Nanobody mutations against a DUF2007 domain-containing protein from Urinicoccus

Target sequence: MEELIFLINVYSDLERGIATVALEDAGIPYSLKDYESGNYMRLLTGSSIYGCEIDVAPEDYDRAVEVVMTVLGPGIFEKQNQ

Starting nanobody, numbered sequentially rather than by an antibody scheme: QVQLVESGGGSVQAGGSLRLSCVASGDTSSIKFHGWFRQAPGKEREGVAALVTADGRTYYADSVKGRFTVSLDNAKNTVYLQMNSLKPEDTALYYCAAYLRRRYYSTTVPPGLYWGQGTQVTVSA

Predicted structure:
């Protein structure tokens, strides 16, 4: 049974698209978890911002971090350290 | 190595249209996606649009969806950004980017994201 661990949250379709394309290119399996409880949703003006979690296998974590950092920049991971 | 040269920027009134071009040269067959980014004065660089070369998937920032279209002409190694219904908040320096990743130690092209020098878009009210 695969155990997947948290890699990164992405907050736009563009970020998700770029990150997942780069992971696919690297041959790194991943899963997506779309959730509203991620505190990234804004609803009062009729707009919404969806948070999406990307998870990878523990053995792929370091490679996945490097891949994502390349395409989204290192600041994306600083935002993840809560 | 990949070189990217943007063109098509300029000044336009709100509601107008512009088409940006980005000519890629060098190891263009290794490009996995093309991207458009922009940076307004005093703001961080932000993504605008991306196109995956293998299957043509496109992605857009929420702020430009429905107004901007990214496309690729493989024969010319040129990616376009068609910008319609322009707003003053679209004013920025627009950059073309290309992502390449090496599979192996053979290393004529380093992995990473490559950038053009940018082309200015100014939208007046």
């Amino acid at each position: 049974m695969e155990e997947l661990i948290f890699l990164i949250n992405v907050y736009s379709d563009l970020e998700r698209g770029i990150a997942t394309v780069a992971l696919e290119d690297a041959g790194i399996p991943y899963s997506l978890k779309d959730y509203e409880s991620g505190n990234y949703m804004r609803l009062l003006t009729g707009s919404s911002i969806y948070g999406c979690e990307i998870d990878v296998a523990p053995e792929d974590y370091d490679r996945a971090v490097e891949v994502v950092m390349t395409v989204l920049g290192p600041g994306i991971f600083e935002k993840q350290n809560q | 190595q990949v070189q990217l040269v943007e063109s098509g920027g300029g000044s336009v009134q709100a509601g107008g249209s512009l088409r940006l071009s980005c000519v890629a040269s060098g190891d263009t067959s290794s490009i996995k996606f093309h991207g458009w980014f922009r940076q307004a004065p005093g703001k961080e660089r932000e993504g605008v649009a991306a196109l995956v070369t293998a299957d043509g998937r496109t992605y857009y920032a929420d702020s430009v969806k429905g107004r901007f279209t990214v496309s690729l002409d493989n024969a010319k190694n040129t990616v376009y950004l068609q910008m319609n219904s322009l707003k003053p908040e679209d004013t920025a320096l627009y950059y073309c980017a290309a992502y390449l990743r090496r599979r192996y130690y053979s290393t004529t092209v380093p992995p990473g994201l490559y950038w053009g020098q940018g082309t200015q878009v100014t939208v007046s009210a």

Every structure and every effect on binding described here comes from computation, not experiment.

1. Q: What does R101S in the nanobody's CDR3 do to the starting design? A: Predicted binding is stronger, and this candidate becomes the reference, the design to beat. Arginine lay against target D25, forming a salt bridge and a backbone hydrogen bond; serine makes just a hydrogen bond to D25. Binder K32 trades its D25 salt bridge for packing on target V21, while binder R102 gains a backbone hydrogen bond to D25 and contact with target A26. The smaller side chain may let the loop settle closer.

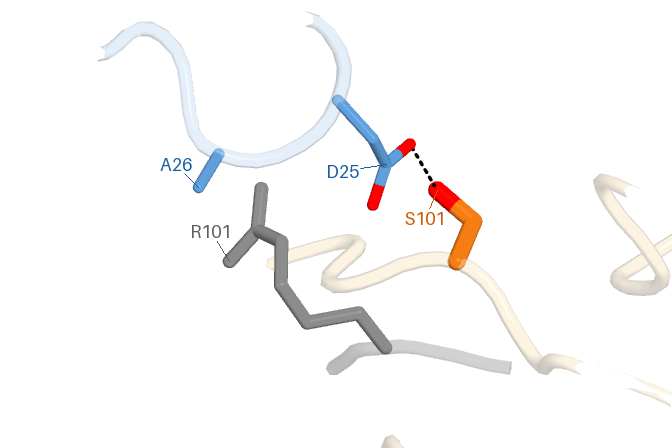
R101S beside target D25 and A26, with the old side chain gray, the new one orange and target residues blue. The close-ups each come from a single predicted structure, whose polar contacts are dashed; a bond that most other predictions lack is treated as absent in the text.

2. Q: How does K32R/A50S/Y59L/S101N, spanning all three CDRs, fare? A: It is far less likely to bind, by the model, which cannot place it reliably. In the reference, K32 meets target V21, A50 meets I18, Y59 covers D13, L14 and G17, and S101 hydrogen-bonds to D25. With all four changed, no single cause emerges.

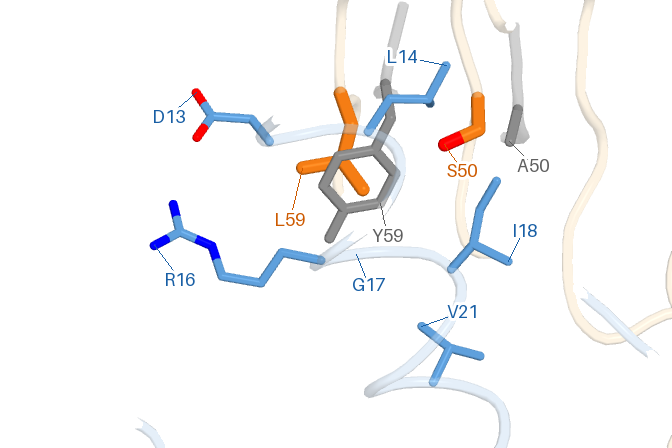
Y59L and A50S near target D13, L14, G17 and I18.

3. Q: What about K32D/F33H/V52R/L113F? A: The calculation strongly disfavors it and yields no dependable complex. The original side chains rest on target I18, V21 and V71. Charged or polar replacements plausibly suit this hydrophobic surface poorly, and binder D32 could repel target D25, though these effects are not separated.

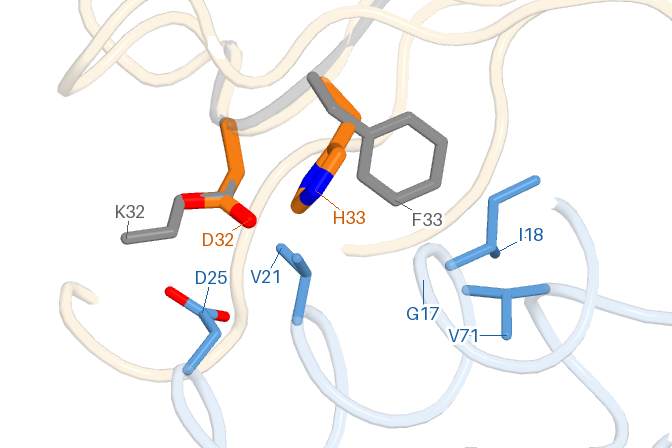
F33H and K32D, overlaid on the reference pose, with target I18, V21, D25 and V71.

4. Q: Does R102N/G112H in CDR3 change anything? A: Predicted binding is about the same, so the reference stays. N102 gives up arginine's contacts with target D25 and A26 for a faint touch on D25. H112, like glycine, only grazes target T70. Binder P111 gains T70 as L113 loses V71, so gains and losses may cancel.

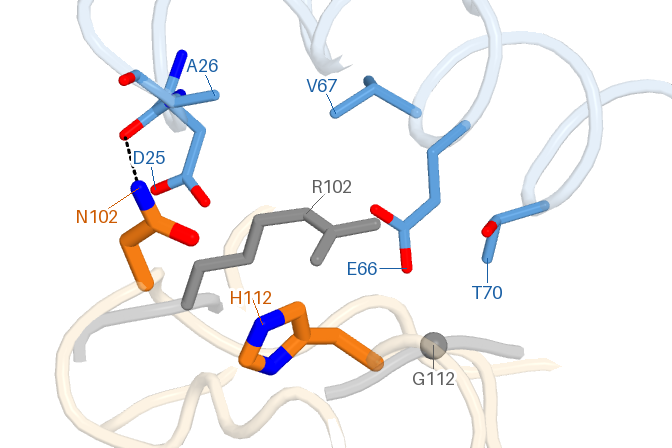
R102N and G112H near target D25, A26 and T70.

5. Q: What happens with S101I? A: The candidate is disfavored by the calculation. Isoleucine cannot make serine's hydrogen bond and scarcely reaches target D25. Since serine also outdoes arginine, this position seems to suit a small polar group.

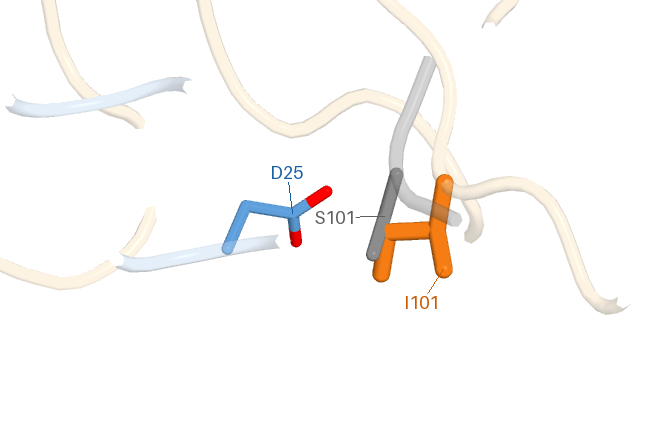
S101I beside target D25.

6. Q: How does Y99H/L113A in CDR3 compare? A: Predicted binding is much weaker, with no reliable binding geometry. Y99 lay across target A22, D25 and V71, and L113 also touched V71. Shrinking both probably uncovers this largely nonpolar patch, but either could be responsible.

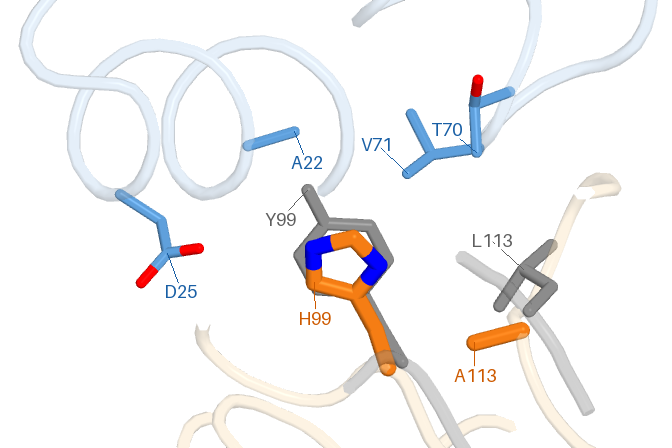
Y99H and L113A near target A22, D25, T70 and V71.

7. Q: What does reversing a charge with R102E do? A: By the model, the candidate is about as likely to bind, and the reference is unchanged. Contact with target A26 goes, but the backbone hydrogen bond to D25 survives. That bond needs no particular side chain, which may explain the tolerance.

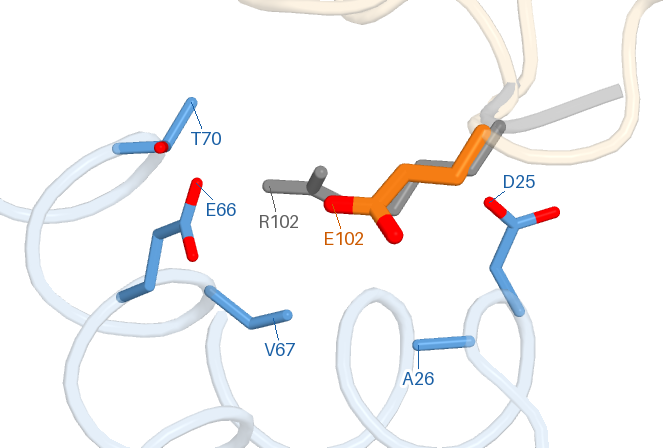
R102E near target D25 and A26.

8. Q: And K32A in CDR1? A: Predicted binding hardly moves, and the reference stands. Lysine's packing on target V21 gives way to a marginal contact with D25, so the long side chain appears to add little in this design.

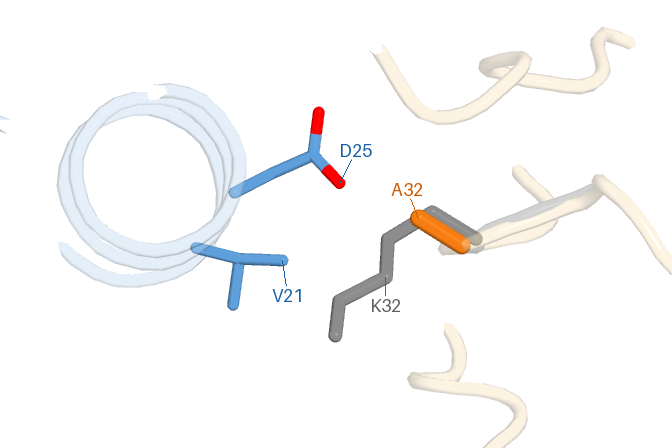
K32A with target V21 and D25.

9. Q: What comes of R57N/Y59L/R102T/L113M, across CDR2 and CDR3? A: The calculation favors it, and all four mutations enter the reference. N57 abandons the salt bridge to target E24, L59 covers D13, L14 and G17 as tyrosine did, and T102 keeps the backbone bond to D25. M113 extends the V71 contact to T70. Binder F33 gains target V21 and Y99 gains a hydrogen bond to D25, while K32 leaves V21 and A50 leaves I18. A better central fit may outweigh the losses, but no one mutation can be credited.

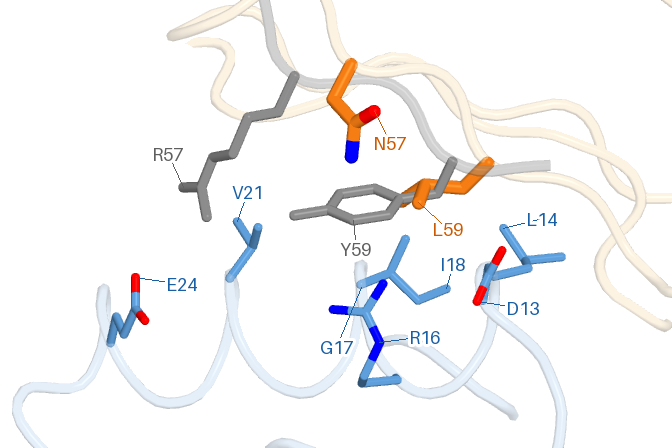
Y59L and R57N near target D13, L14, G17 and E24.

10. Q: How does Y99I fare? A: The candidate is much less likely to bind, by the model, and has no trustworthy docked position. Tyrosine packed on target A22, D25 and V71 and hydrogen-bonded to D25. Short, branched isoleucine has no hydroxyl and probably cannot span the same surface.

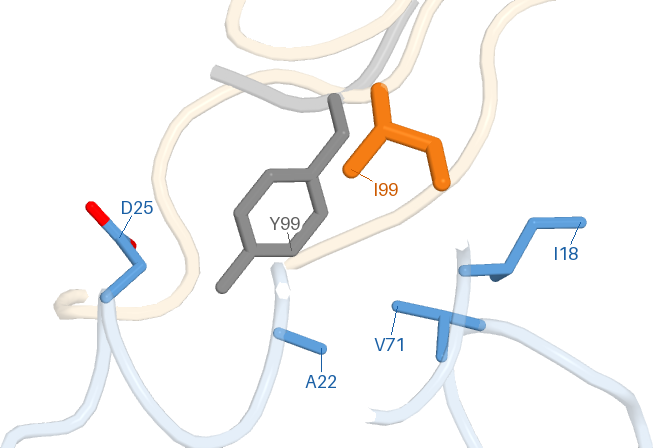
Y99I with target A22, D25 and V71.

11. Q: What about V52L/L59I/Y99L/Y105D, in CDR2 and CDR3? A: Predicted binding is weaker. L52 and I59 preserve the earlier contacts, and D105 loses only a faint touch on target R63. L99 holds target A22 and V71 but lets go of D25, the likeliest cost, although this is not isolated. Binder K32 picks up D25 and A50 regains I18 without making up the difference.

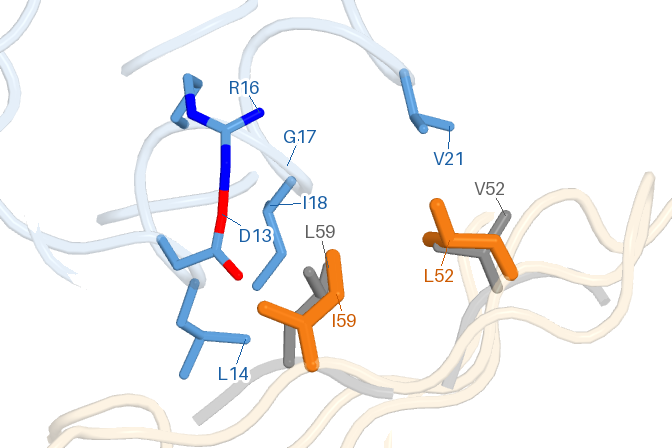
L59I and V52L near target D13, L14, G17 and V21.

12. Q: What does T107G/P110V in CDR3 do? A: This candidate is more likely to bind, by the model, and becomes the reference. Position 107 has no lasting target contact before or after, and V110 merely brushes target E66. Elsewhere, binder K32 packs on D25, R103 forms a salt bridge with D25, and framework E44 moves from near the like-charged target E78 to a salt bridge with K79. Adding glycine and removing proline may let the loop rearrange.

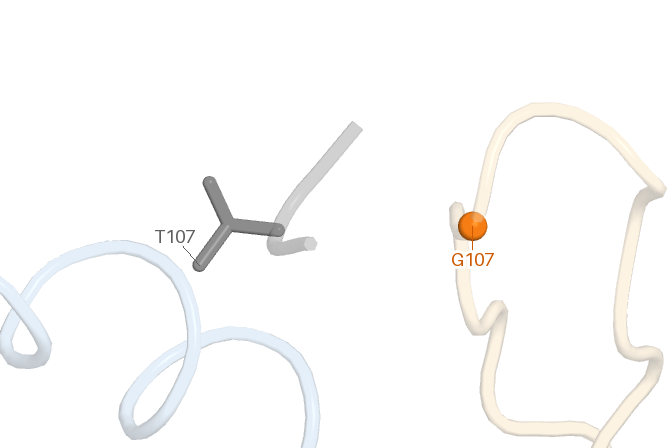
T107G, with the previous binder overlaid on the new pose and no target residue near enough to draw.

13. Q: What does K32A do in this reference? A: Here it is disfavored by the calculation. Lysine was packing on target D25, whereas alanine only skims V21. Binder T102 gains hydrogen bonds to D25, but R103 loses its bond to the D25 backbone and P111 leaves target E66 and V67. The same mutation was neutral in candidate 8, so lysine's value seems to depend on the surrounding loops.

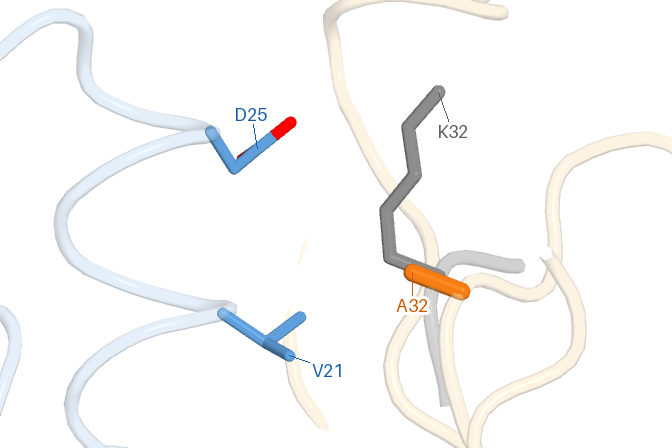
K32A with target V21 and D25.

14. Q: How does M113N in CDR3 compare? A: Predicted binding is far weaker. Asparagine touches target T70 and hydrogen-bonds to its backbone, but methionine's packing on V71 is gone. Binder L59 also loses target D13, while K32 gains a salt bridge to D25. The new polar contacts apparently cannot replace hydrophobic cover on V71.

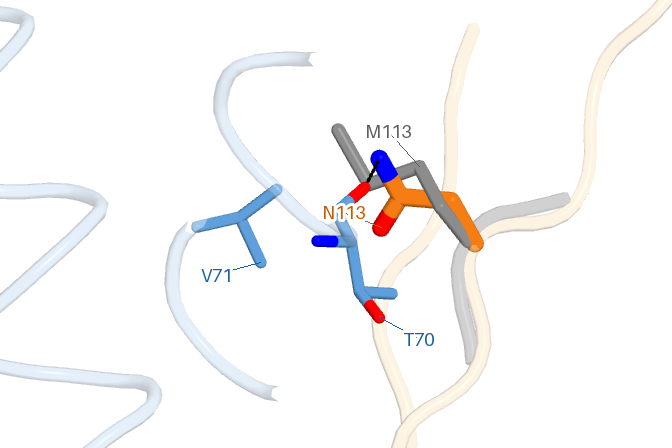
M113N beside target T70 and V71.

15. Q: What follows from F33V/Y99L/L100R/M113G, in CDR1 and CDR3? A: The calculation heavily disfavors it and cannot settle on a complex. L100 had no steady contact, but F33, Y99 and M113 all met target V71, with F33 also covering I18 and V21. Shrinking all three probably hollows out the interface.

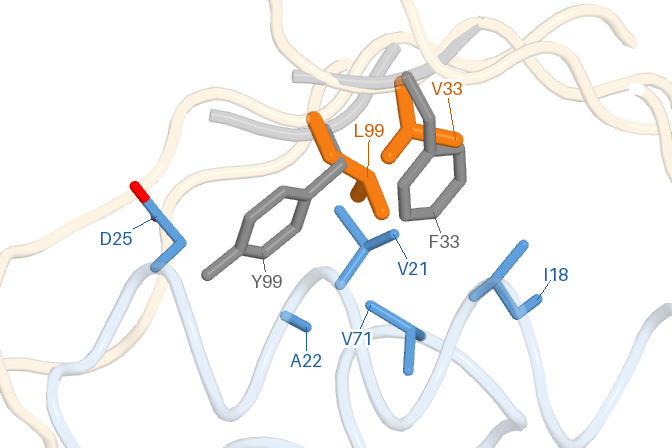
Y99L and F33V, overlaid on the reference pose, with target I18, V21, A22, D25 and V71.

16. Q: And Y99F/S106G? A: It is less likely to bind, by the model. Phenylalanine keeps tyrosine's packing but cannot hydrogen-bond to target D25, and position 106 stays off the target. Binder R103 loses its bonds to D25 and P111 leaves E66, though K32 gains a D25 salt bridge. The missing hydroxyl is a plausible cause, but S106G may contribute.

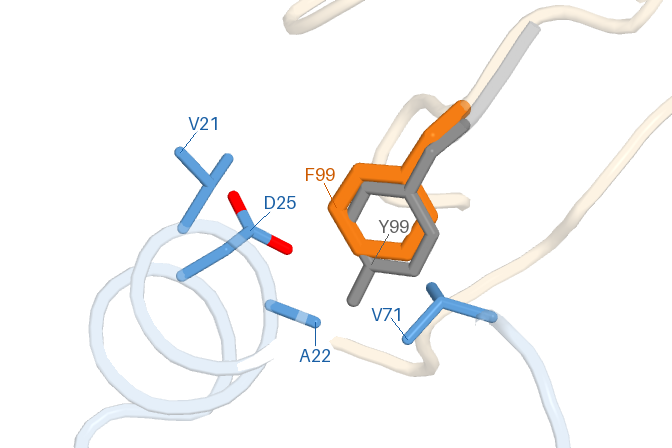
Y99F with target A22, D25 and V71.

17. Q: What is the effect of L100V/G112E in CDR3? A: Predicted binding is weaker. Direct contacts do not explain this: position 100 still has no steady partner, and 112 still only grazes target T70. Binder E44 and R103 lose their salt bridges to target K79 and D25 as K32 gains one to D25, suggesting an indirect shift.

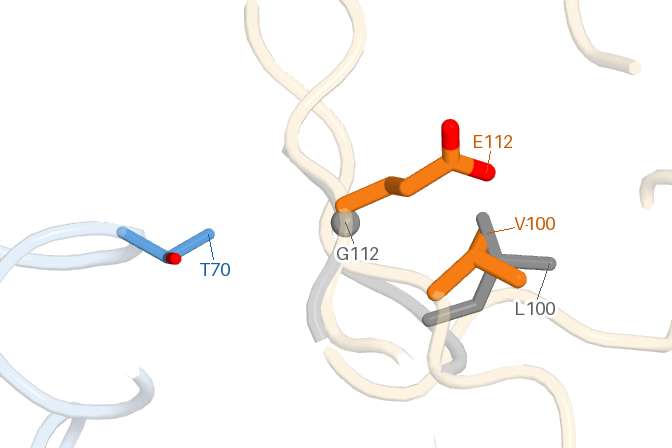
G112E and L100V, with target T70.

18. Q: How do K32A/Y99F behave together? A: The pair is disfavored by the calculation. Both K32's packing and Y99's hydrogen bond to target D25 disappear, as do the salt bridges of binder E44 and R103 and P111's contact with target E66. New backbone hydrogen bonds, from binder T102 to D25 and R103 to E24, apparently fail to compensate.

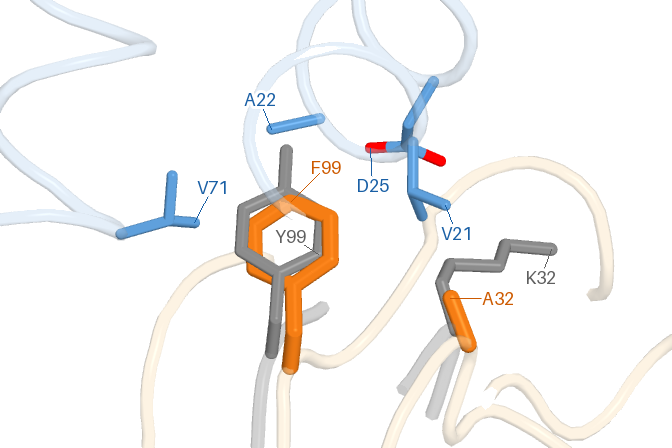
Y99F and K32A with target V21, A22, D25 and V71.

19. Q: What about Y99M? A: By the model, the candidate is less likely to bind. Methionine reaches target A22, D25 and V71 but offers no hydrogen bond to D25. Binder R103 loses its bonds to D25 and F33 loses V21, while A50 gains I18. Reach alone seems insufficient without tyrosine's ring and hydroxyl.

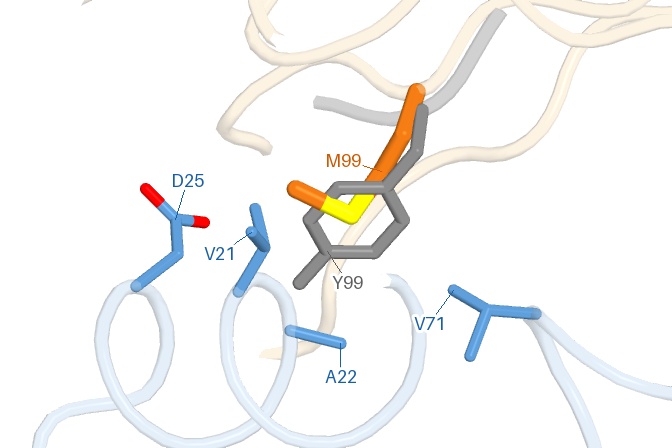
Y99M with target A22, D25 and V71.

Candidate 12 is the best overall, carrying R57N/Y59L/R101S/R102T/T107G/P110V/L113M. Its modelled interface is confident, and its predicted binding is far stronger than that of the starting nanobody.

Final sequence: QVQLVESGGGSVQAGGSLRLSCVASGDTSSIKFHGWFRQAPGKEREGVAALVTADGNTLYADSVKGRFTVSLDNAKNTVYLQMNSLKPEDTALYYCAAYLSTRYYSGTVVPGMYWGQGTQVTVSA

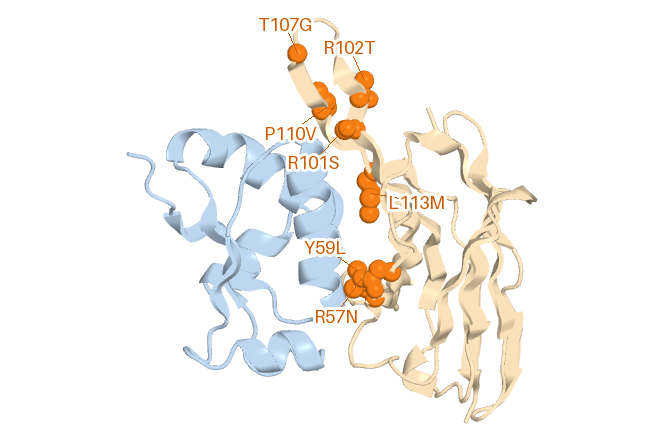
The final complex, with the target pale blue, the binder pale orange and side chains that differ from the start shown as orange spheres.

For this target, the predictions favor hydrophobic cover over helical residues I18, V21, A22 and V71, with polar partners around D25. Binder Y99 serves both needs, and every candidate replacing it is disfavored. Position 113 suits a sizeable nonpolar side chain on V71, such as methionine, and 101 suits a small hydrogen-bonding one, such as serine. K32 and R103 also engage D25 in the final design. Binder F33 and V52 complete the hydrophobic cover, though neither is tested alone.

At the edges, binder L59 lies on target D13, L14 and G17, P111 lies on E66, V67 and T70, and framework E44 and K65 pair with K79 and D13. Position 102 appears tolerant, and CDR3 residues with little direct contact can still matter.

The predictions argue against shrinking the side chains around target V71, putting a polar residue at binder 113 or a bulky one at 101, and pursuing salt bridges for their own sake: several disfavored candidates gain one, while two favored candidates give some up.